Client: The target is the bacterial ribonuclease P protein component.

Target sequence: MLKKGLRLRKKEDFDRVFRSGKPLFFNEIGCRYLEGGSSLRLGFSFSKKHLPLAVDRNRLRRVLSEAFFQLKEEWPEHGDIIFFTVKKPKKTDMTTGRAIIRSLFEQIKKSQKAKQL

Starting binder: NRIRRLIRRIIREFKEVEETGDYDEAADIFADYLKEINEIRRANGGEEDPEAFNAAFNLWWKLLKVVDADEDELEEALEALEEAFEALEEALEQ

The two are predicted to dock like this:
Amino acid sequence: MLKKGLRLRKKEDFDRVFRSGKPLFFNEIGCRYLEGGSSLRLGFSFSKKHLPLAVDRNRLRRVLSEAFFQLKEEWPEHGDIIFFTVKKPKKTDMTTGRAIIRSLFEQIKKSQKAKQL
Amino acid sequence: NRIRRLIRRIIREFKEVEETGDYDEAADIFADYLKEINEIRRANGGEEDPEAFNAAFNLWWKLLKVVDADEDELEEALEALEEAFEALEEALEQ
């Protein structure tokens, strides 16, 4: 699990990110990203439709969390990110996890650069 | 407007889903529509129709909750789904 200071936990925070965050997609995974705050925080919300067994949901969370930390040099500066499933994932290995996180981070950064106009 | 056309399609198809009860299949289909809408929004600068998009996303999210619901949760999940549908219809009227 993520360190205590890097985890979204409150329902109102999840609701705010889903209401106002920017949606981004890569394959079977998506996220909503809400810029702001003083630090980076992550949340996860995986449907039982896509991953019926809790062990599989926990595995995906661990893979994405570890990929997140391995890609520390590519982090957005601040904000809240909630990862969710769009479809049943075909693979939940670390190579796939890093590809997902890198792609979503790149999309976040592109969105921020375009806004500077 | 392509985004509004896709959202009207979601509304039409959701009315059919209410009659058939095929919520699981609808969740897959609506996810694809949302990804298409998002691609169009990104191509147009990223912020087109935010209220209608967020309402459509919330409909899909509540649909997932219906699919995931246990017997004790189903009635509340269906009520939340209907509220999300009404909100989507209202958001599109503007």
């Amino acid at each position: 699990m993520l360190k205590k200071g890097l985890r979204l936990r409150k329902k109102e925070d999840f609701d705010r990110v889903f209401r106002s965050g920017k949606p981004l997609f890569f394959n079977e995974i998506g996220c909503r990203y809400l810029e702001g705050g003083s630090s980076l925080r992550l949340g996860f919300s995986f449907s039982k439709k896509h991953l019926p067994l809790a062990v599989d949901r926990n595995r995906l969370r661990r893979v994405l969390s570890e990929a997140f930390f391995q890609l520390k040099e590519e982090w957005p500066e601040h904000g809240d990110i909630i990862f969710f499933t769009v479809k049943k994932p075909k693979k939940t290995d670390m190579t796939t996890g890093r590809a997902i996180i890198r792609s979503l981070f790149e999309q976040i950064k592109k969105s921020q650069k375009a806004k500077q106009l | 407007n392509r985004i509004r056309r896709l959202i009207r399609r979601i509304i039409r198809e959701f009315k059919e889903v209410e009659e058939t009860g095929d919520y699981d299949e609808a969740a897959d289909i609506f996810a694809d529509y949302l990804k298409e809408i998002n691609e169009i929004r990104r191509a147009n600068g990223g912020e087109e129709d935010p209220e209608a998009f967020n309402a459509a996303f919330n409909l899909w999210w509540k649909l997932l909750k219906v699919v995931d619901a246990d017997e004790d949760e189903l009635e509340e999940a269906l009520e939340a789904l209907e509220e999300a549908f009404e909100a989507l219809e209202e958001a599109l009227e503007q």

Consultant: The structures and binding effects here are all computed, so treat them as plausible guesses rather than measurements.

Client: What does N54→Q do in the binder's third helix?

Consultant: This mutant is expected to be a weaker binder than the starting design, which remains the running best. N54 hydrogen-bonds to target R32 and the backbone of target R19, and the longer glutamine makes the same bonds. The contacts don't explain the drop.

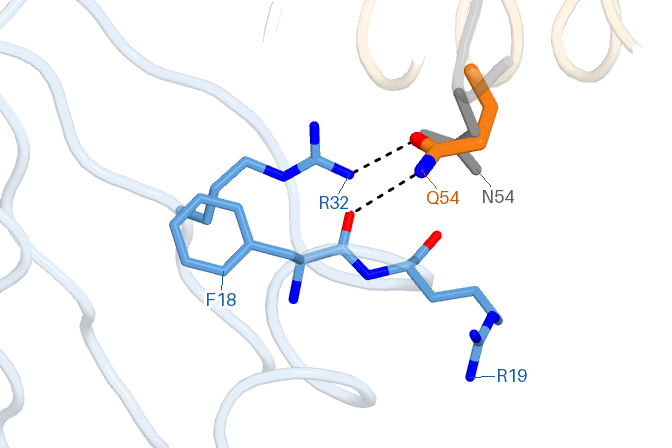
Binder N54→Q near target F18, R19 and R32, with the old side chain gray, the new one orange and target residues blue. Here and below, any dashes link polar atoms that lie close in one sampled model; the text counts only contacts that most of the models share.

Client: And F57→D, one turn along?

Consultant: Expect a much weaker binder. F57 rests against target F18, R32 and F84, whereas the aspartate mutant cannot be placed reliably. A small, charged side chain probably cannot stand in for a ring on this largely aromatic surface, so F57 stays.

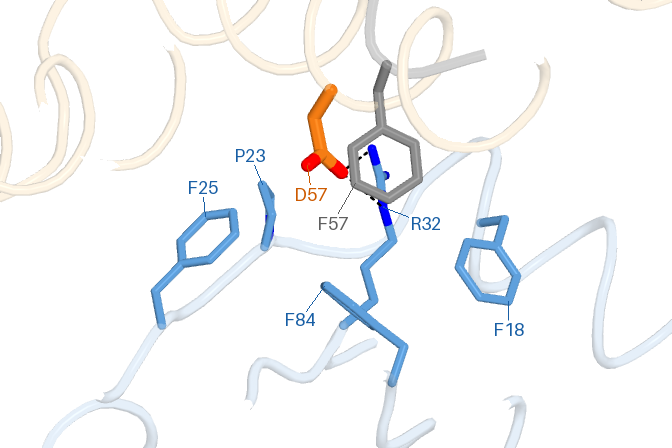
Binder F57→D with target F18, P23, F25, R32 and F84.

Client: What about D28→S in the binder's second helix?

Consultant: It is predicted to be a weaker binder and is dropped. D28 forms a salt bridge with target K49, which serine replaces with a hydrogen bond. That suggests the lysine prefers a negatively charged partner to a merely polar one.

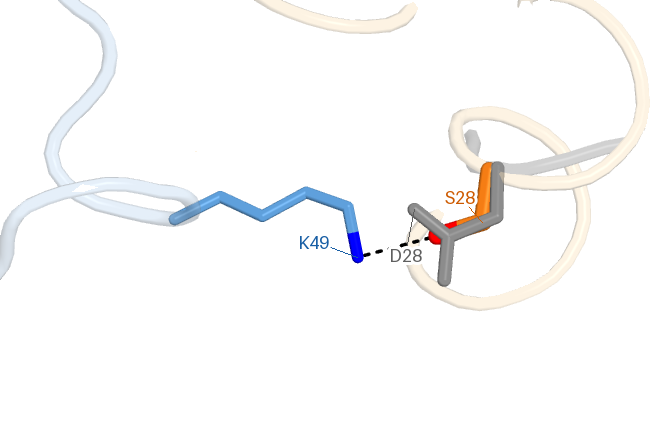
Binder D28→S beside target K49.

Client: How do K35→A and W61→Y fare together?

Consultant: The pair is expected to make a weaker binder, so the starting design stands. In the second helix, alanine gives up K35's contact with target F25 and its hydrogen bond to the target's N27 backbone. In the third, W61 lies against target F18, S45 and F84; tyrosine keeps F18 and hydrogen-bonds to S45 but loses F84. Nearby contacts shift too, and either smaller side chain could be responsible.

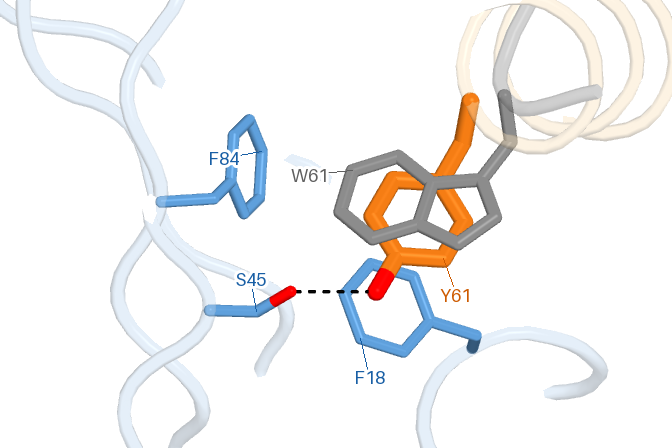
Binder W61→Y with target F18, S45 and F84.

Client: What happens with N38→H, in the second helix?

Consultant: This one is expected to be a stronger binder and becomes the running best. N38 touches target F25 and hydrogen-bonds to the target's P23 backbone. Histidine trades that bond for one to target Q107 and lies against both L24 and F25, while binder F57 gains target P23 and F25. A flat ring with polar atoms seems to suit a spot offering both packing and hydrogen bonding.

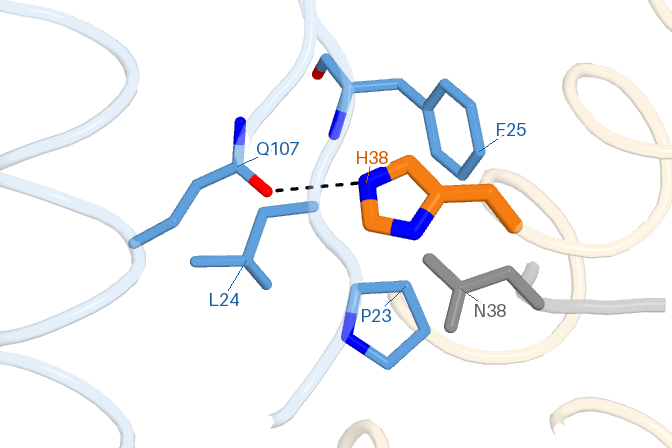
Binder N38→H with target P23, L24, F25 and Q107.

Client: Suppose we add D32→E and L64→Q.

Consultant: The prediction is a much weaker binder, and neither is kept. In the second helix, glutamate preserves D32's salt bridge with target K87. In the third, glutamine only grazes target S47, K49 and H50, as leucine does. Binder A27 loses its contact with target K49, but these small differences don't account for so large a drop.

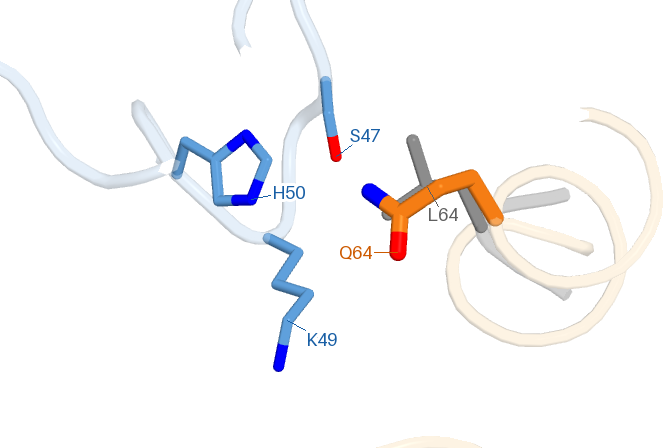
Binder L64→Q near target S47, K49 and H50.

Client: How about K35→L?

Consultant: A stronger binder is expected, so L35 joins H38 in the running best. Leucine keeps the lysine's contacts with target F25 and V86 while giving up the bond to the N27 backbone, and binder F53 now reaches target F25 as well. The site apparently values hydrocarbon bulk over that bond, which would also fit the earlier mutant containing alanine.

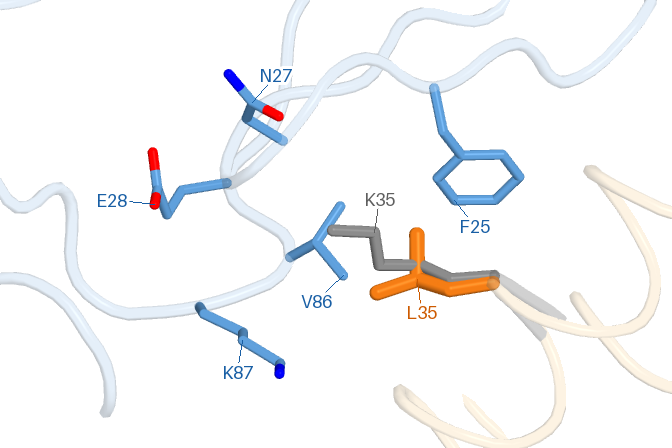
Binder K35→L among target F25, N27, E28, V86 and K87.

Client: What do R42→H and E47→K do?

Consultant: Together they give what is predicted to be a weaker binder, and both are dropped. R42, in the second helix, rests on target Q107, whereas histidine only brushes K110. Reversing the charge at binder loop position 47 breaks a salt bridge with target K22, leaving a faint contact with A114. Binder H38 also loses a hydrogen bond to the target's F25 backbone. The two mutations' effects can't be separated.

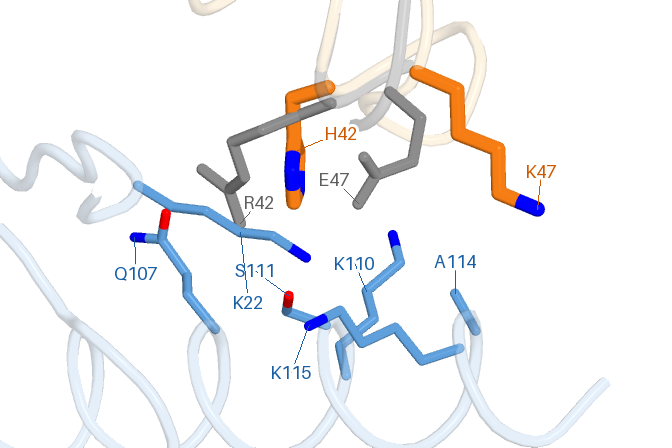
Binder R42→H and E47→K with target residues including K22, Q107, K110 and A114.

Client: And R42→M by itself?

Consultant: It is expected to be about an equally strong binder, so the running best is unchanged. Methionine only skims target Q107 and K110, which suggests that arginine's closer contact with Q107 contributes little.

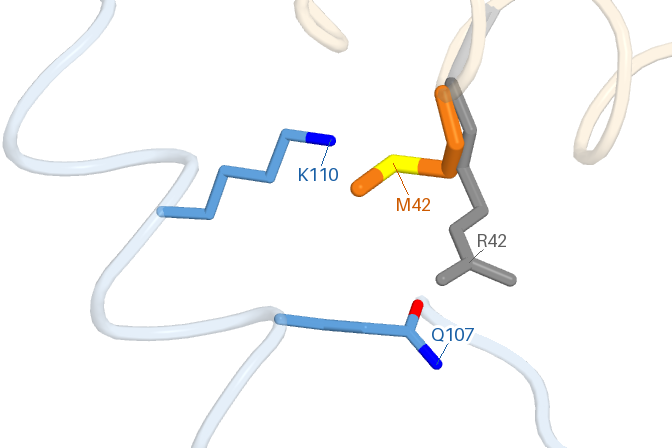
Binder R42→M near target Q107 and K110.

Client: What about R42→Q with N58→M?

Consultant: This mutant is predicted to be a stronger binder, and both mutations enter the running best. Glutamine, like methionine at 42, makes only glancing contact with target Q107 and K110. In the third helix, N58 has no consistent partner, but M58 settles against target F18. That added nonpolar contact is a plausible cause, though neither mutation is tested alone.

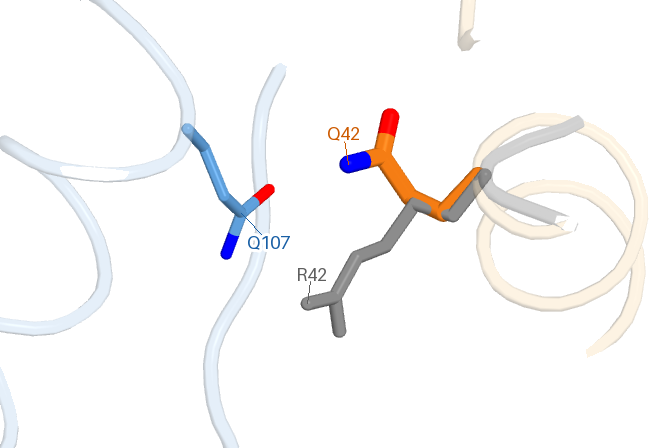
Binder R42→Q beside target Q107.

Client: How does D32→K compare with that design?

Consultant: It is expected to be a weaker binder, so D32 stays. The salt bridge with target K87 disappears, and the new lysine finds no lasting contact. A positive charge is presumably a poor match for the lysine opposite.

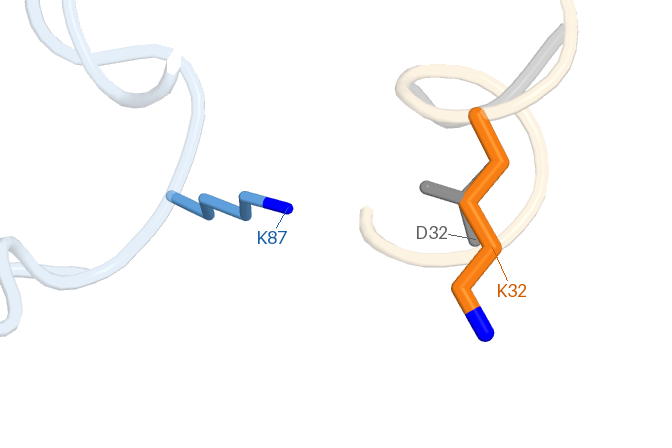
Binder D32→K beside target K87.

Client: And D32→E combined with F57→I?

Consultant: A much weaker binder is predicted, and the pair is discarded. Glutamate again keeps the bridge to target K87. F57 by now spans target F18, P23, F25, R32 and F84, but isoleucine reaches only P23 and F25. Binder W61 also shifts from target F84 toward F14, and binder K62 approaches the like charge of target K11. Losing the ring is a likely cause, given F57→D, but D32→E appears in two large drops and can't be assumed harmless.

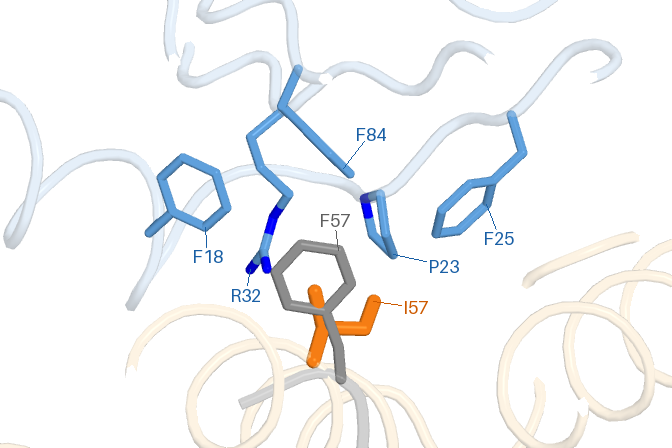
Binder F57→I with target F18, P23, F25, R32 and F84.

Client: What comes of A31→I and F53→Y?

Consultant: Expect a weaker binder, with neither carried forward. In the second helix, isoleucine firms up alanine's marginal contact with target V86, but binder L35 loses that same partner. In the third, tyrosine keeps F53's contact with target P23 and loses F25. Binder H38 also lets go of target L24 and Q107. The extra bulk may unsettle its neighbours, outweighing new contacts from binder M58 and K62 to target R19 and D15, respectively.

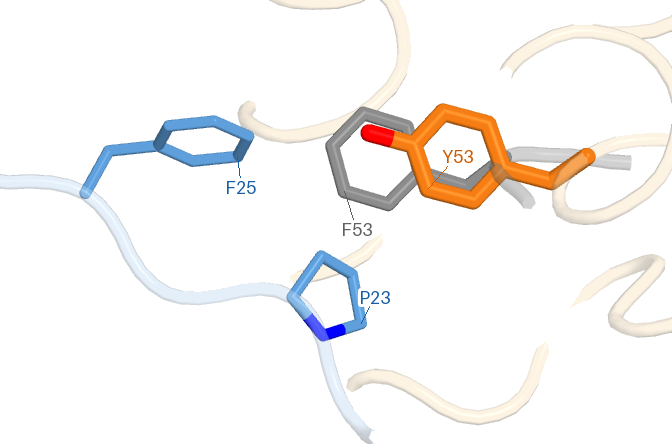
Binder F53→Y with target P23 and F25.

Client: What about D68→Y, toward the end of the third helix?

Consultant: That mutant is expected to be a much weaker binder and is set aside. D68 nestles against the target's loop, hydrogen-bonding to S47 and the backbone of K48 and K49. Tyrosine leans on both lysines but makes none of those bonds, while binder L64 and V67 lose target H50 and K49, respectively. The compact carboxylate probably anchors this loop in a way a bulky ring cannot.

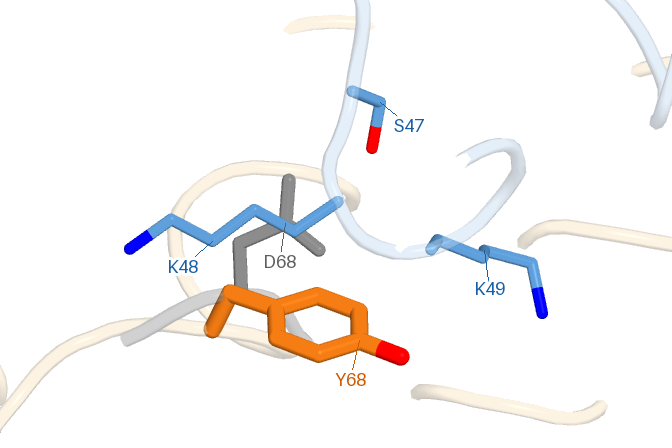
Binder D68→Y with target S47, K48 and K49.

Client: How do D32→W and L35→I fare?

Consultant: They are predicted to make a weaker binder, leaving the running best as it is. Tryptophan lies against target K87 but cannot form aspartate's salt bridge. Isoleucine, which branches closer to the backbone than leucine, keeps target V86 and loses F25. Either loss could matter.

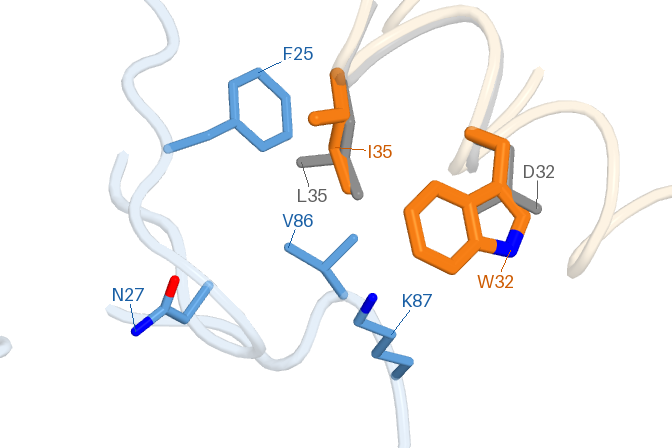
Binder L35→I and D32→W with target F25, N27, V86 and K87.

Client: And D28→A?

Consultant: The expectation is a weaker binder, so D28 is retained. Its salt bridge with target K49 dwindles to a passing touch. Together with the serine mutant, this points to the negative charge as the useful feature.

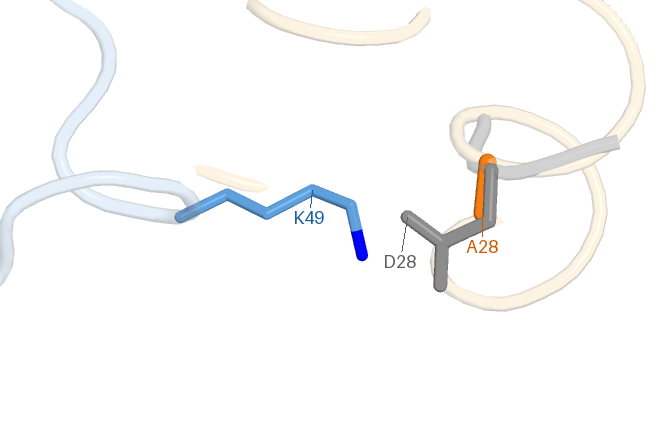
Binder D28→A beside target K49.

Client: Which design comes out best overall?

Consultant: The one carrying K35→L, N38→H, R42→Q and N58→M. It is expected to be a much stronger binder than the starting design, and its interface is modelled with confidence.

Final binder: NRIRRLIRRIIREFKEVEETGDYDEAADIFADYLLEIHEIRQANGGEEDPEAFNAAFMLWWKLLKVVDADEDELEEALEALEEAFEALEEALEQ

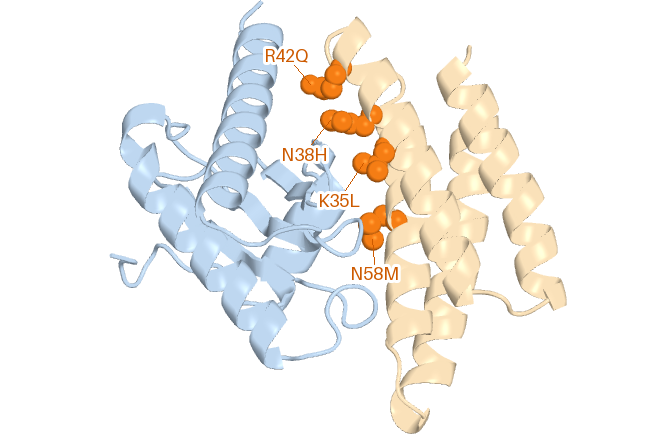
The final complex, with the target pale blue, the binder pale orange and side chains that differ from the start as orange spheres.

Client: So what does this target want from a binder?

Consultant: The predictions favor a nonpolar centre with acidic residues around it. The centre covers target F18, P23, F25, F84 and V86. On the binder, that means phenylalanine at 57, leucine at 35 and histidine at 38, which both packs and hydrogen-bonds. F53, M58 and W61 extend the patch, though their evidence comes from paired mutations, and W60 sits there untested. Position 42 appears to tolerate some change.

Around that centre, the predictions favor binder aspartates at 28 for target K49, at 32 for target K87, and at 68 for the target's S47 to K49 loop. They also prefer asparagine to glutamine at binder 54, opposite target R32.

They argue against removing or reversing those negative charges, giving up the ring at 57, or putting a bulky ring at 68. Even conservative swaps deserve caution, since a mutant can keep its hydrogen bonds or salt bridge and still be predicted to be a weaker binder.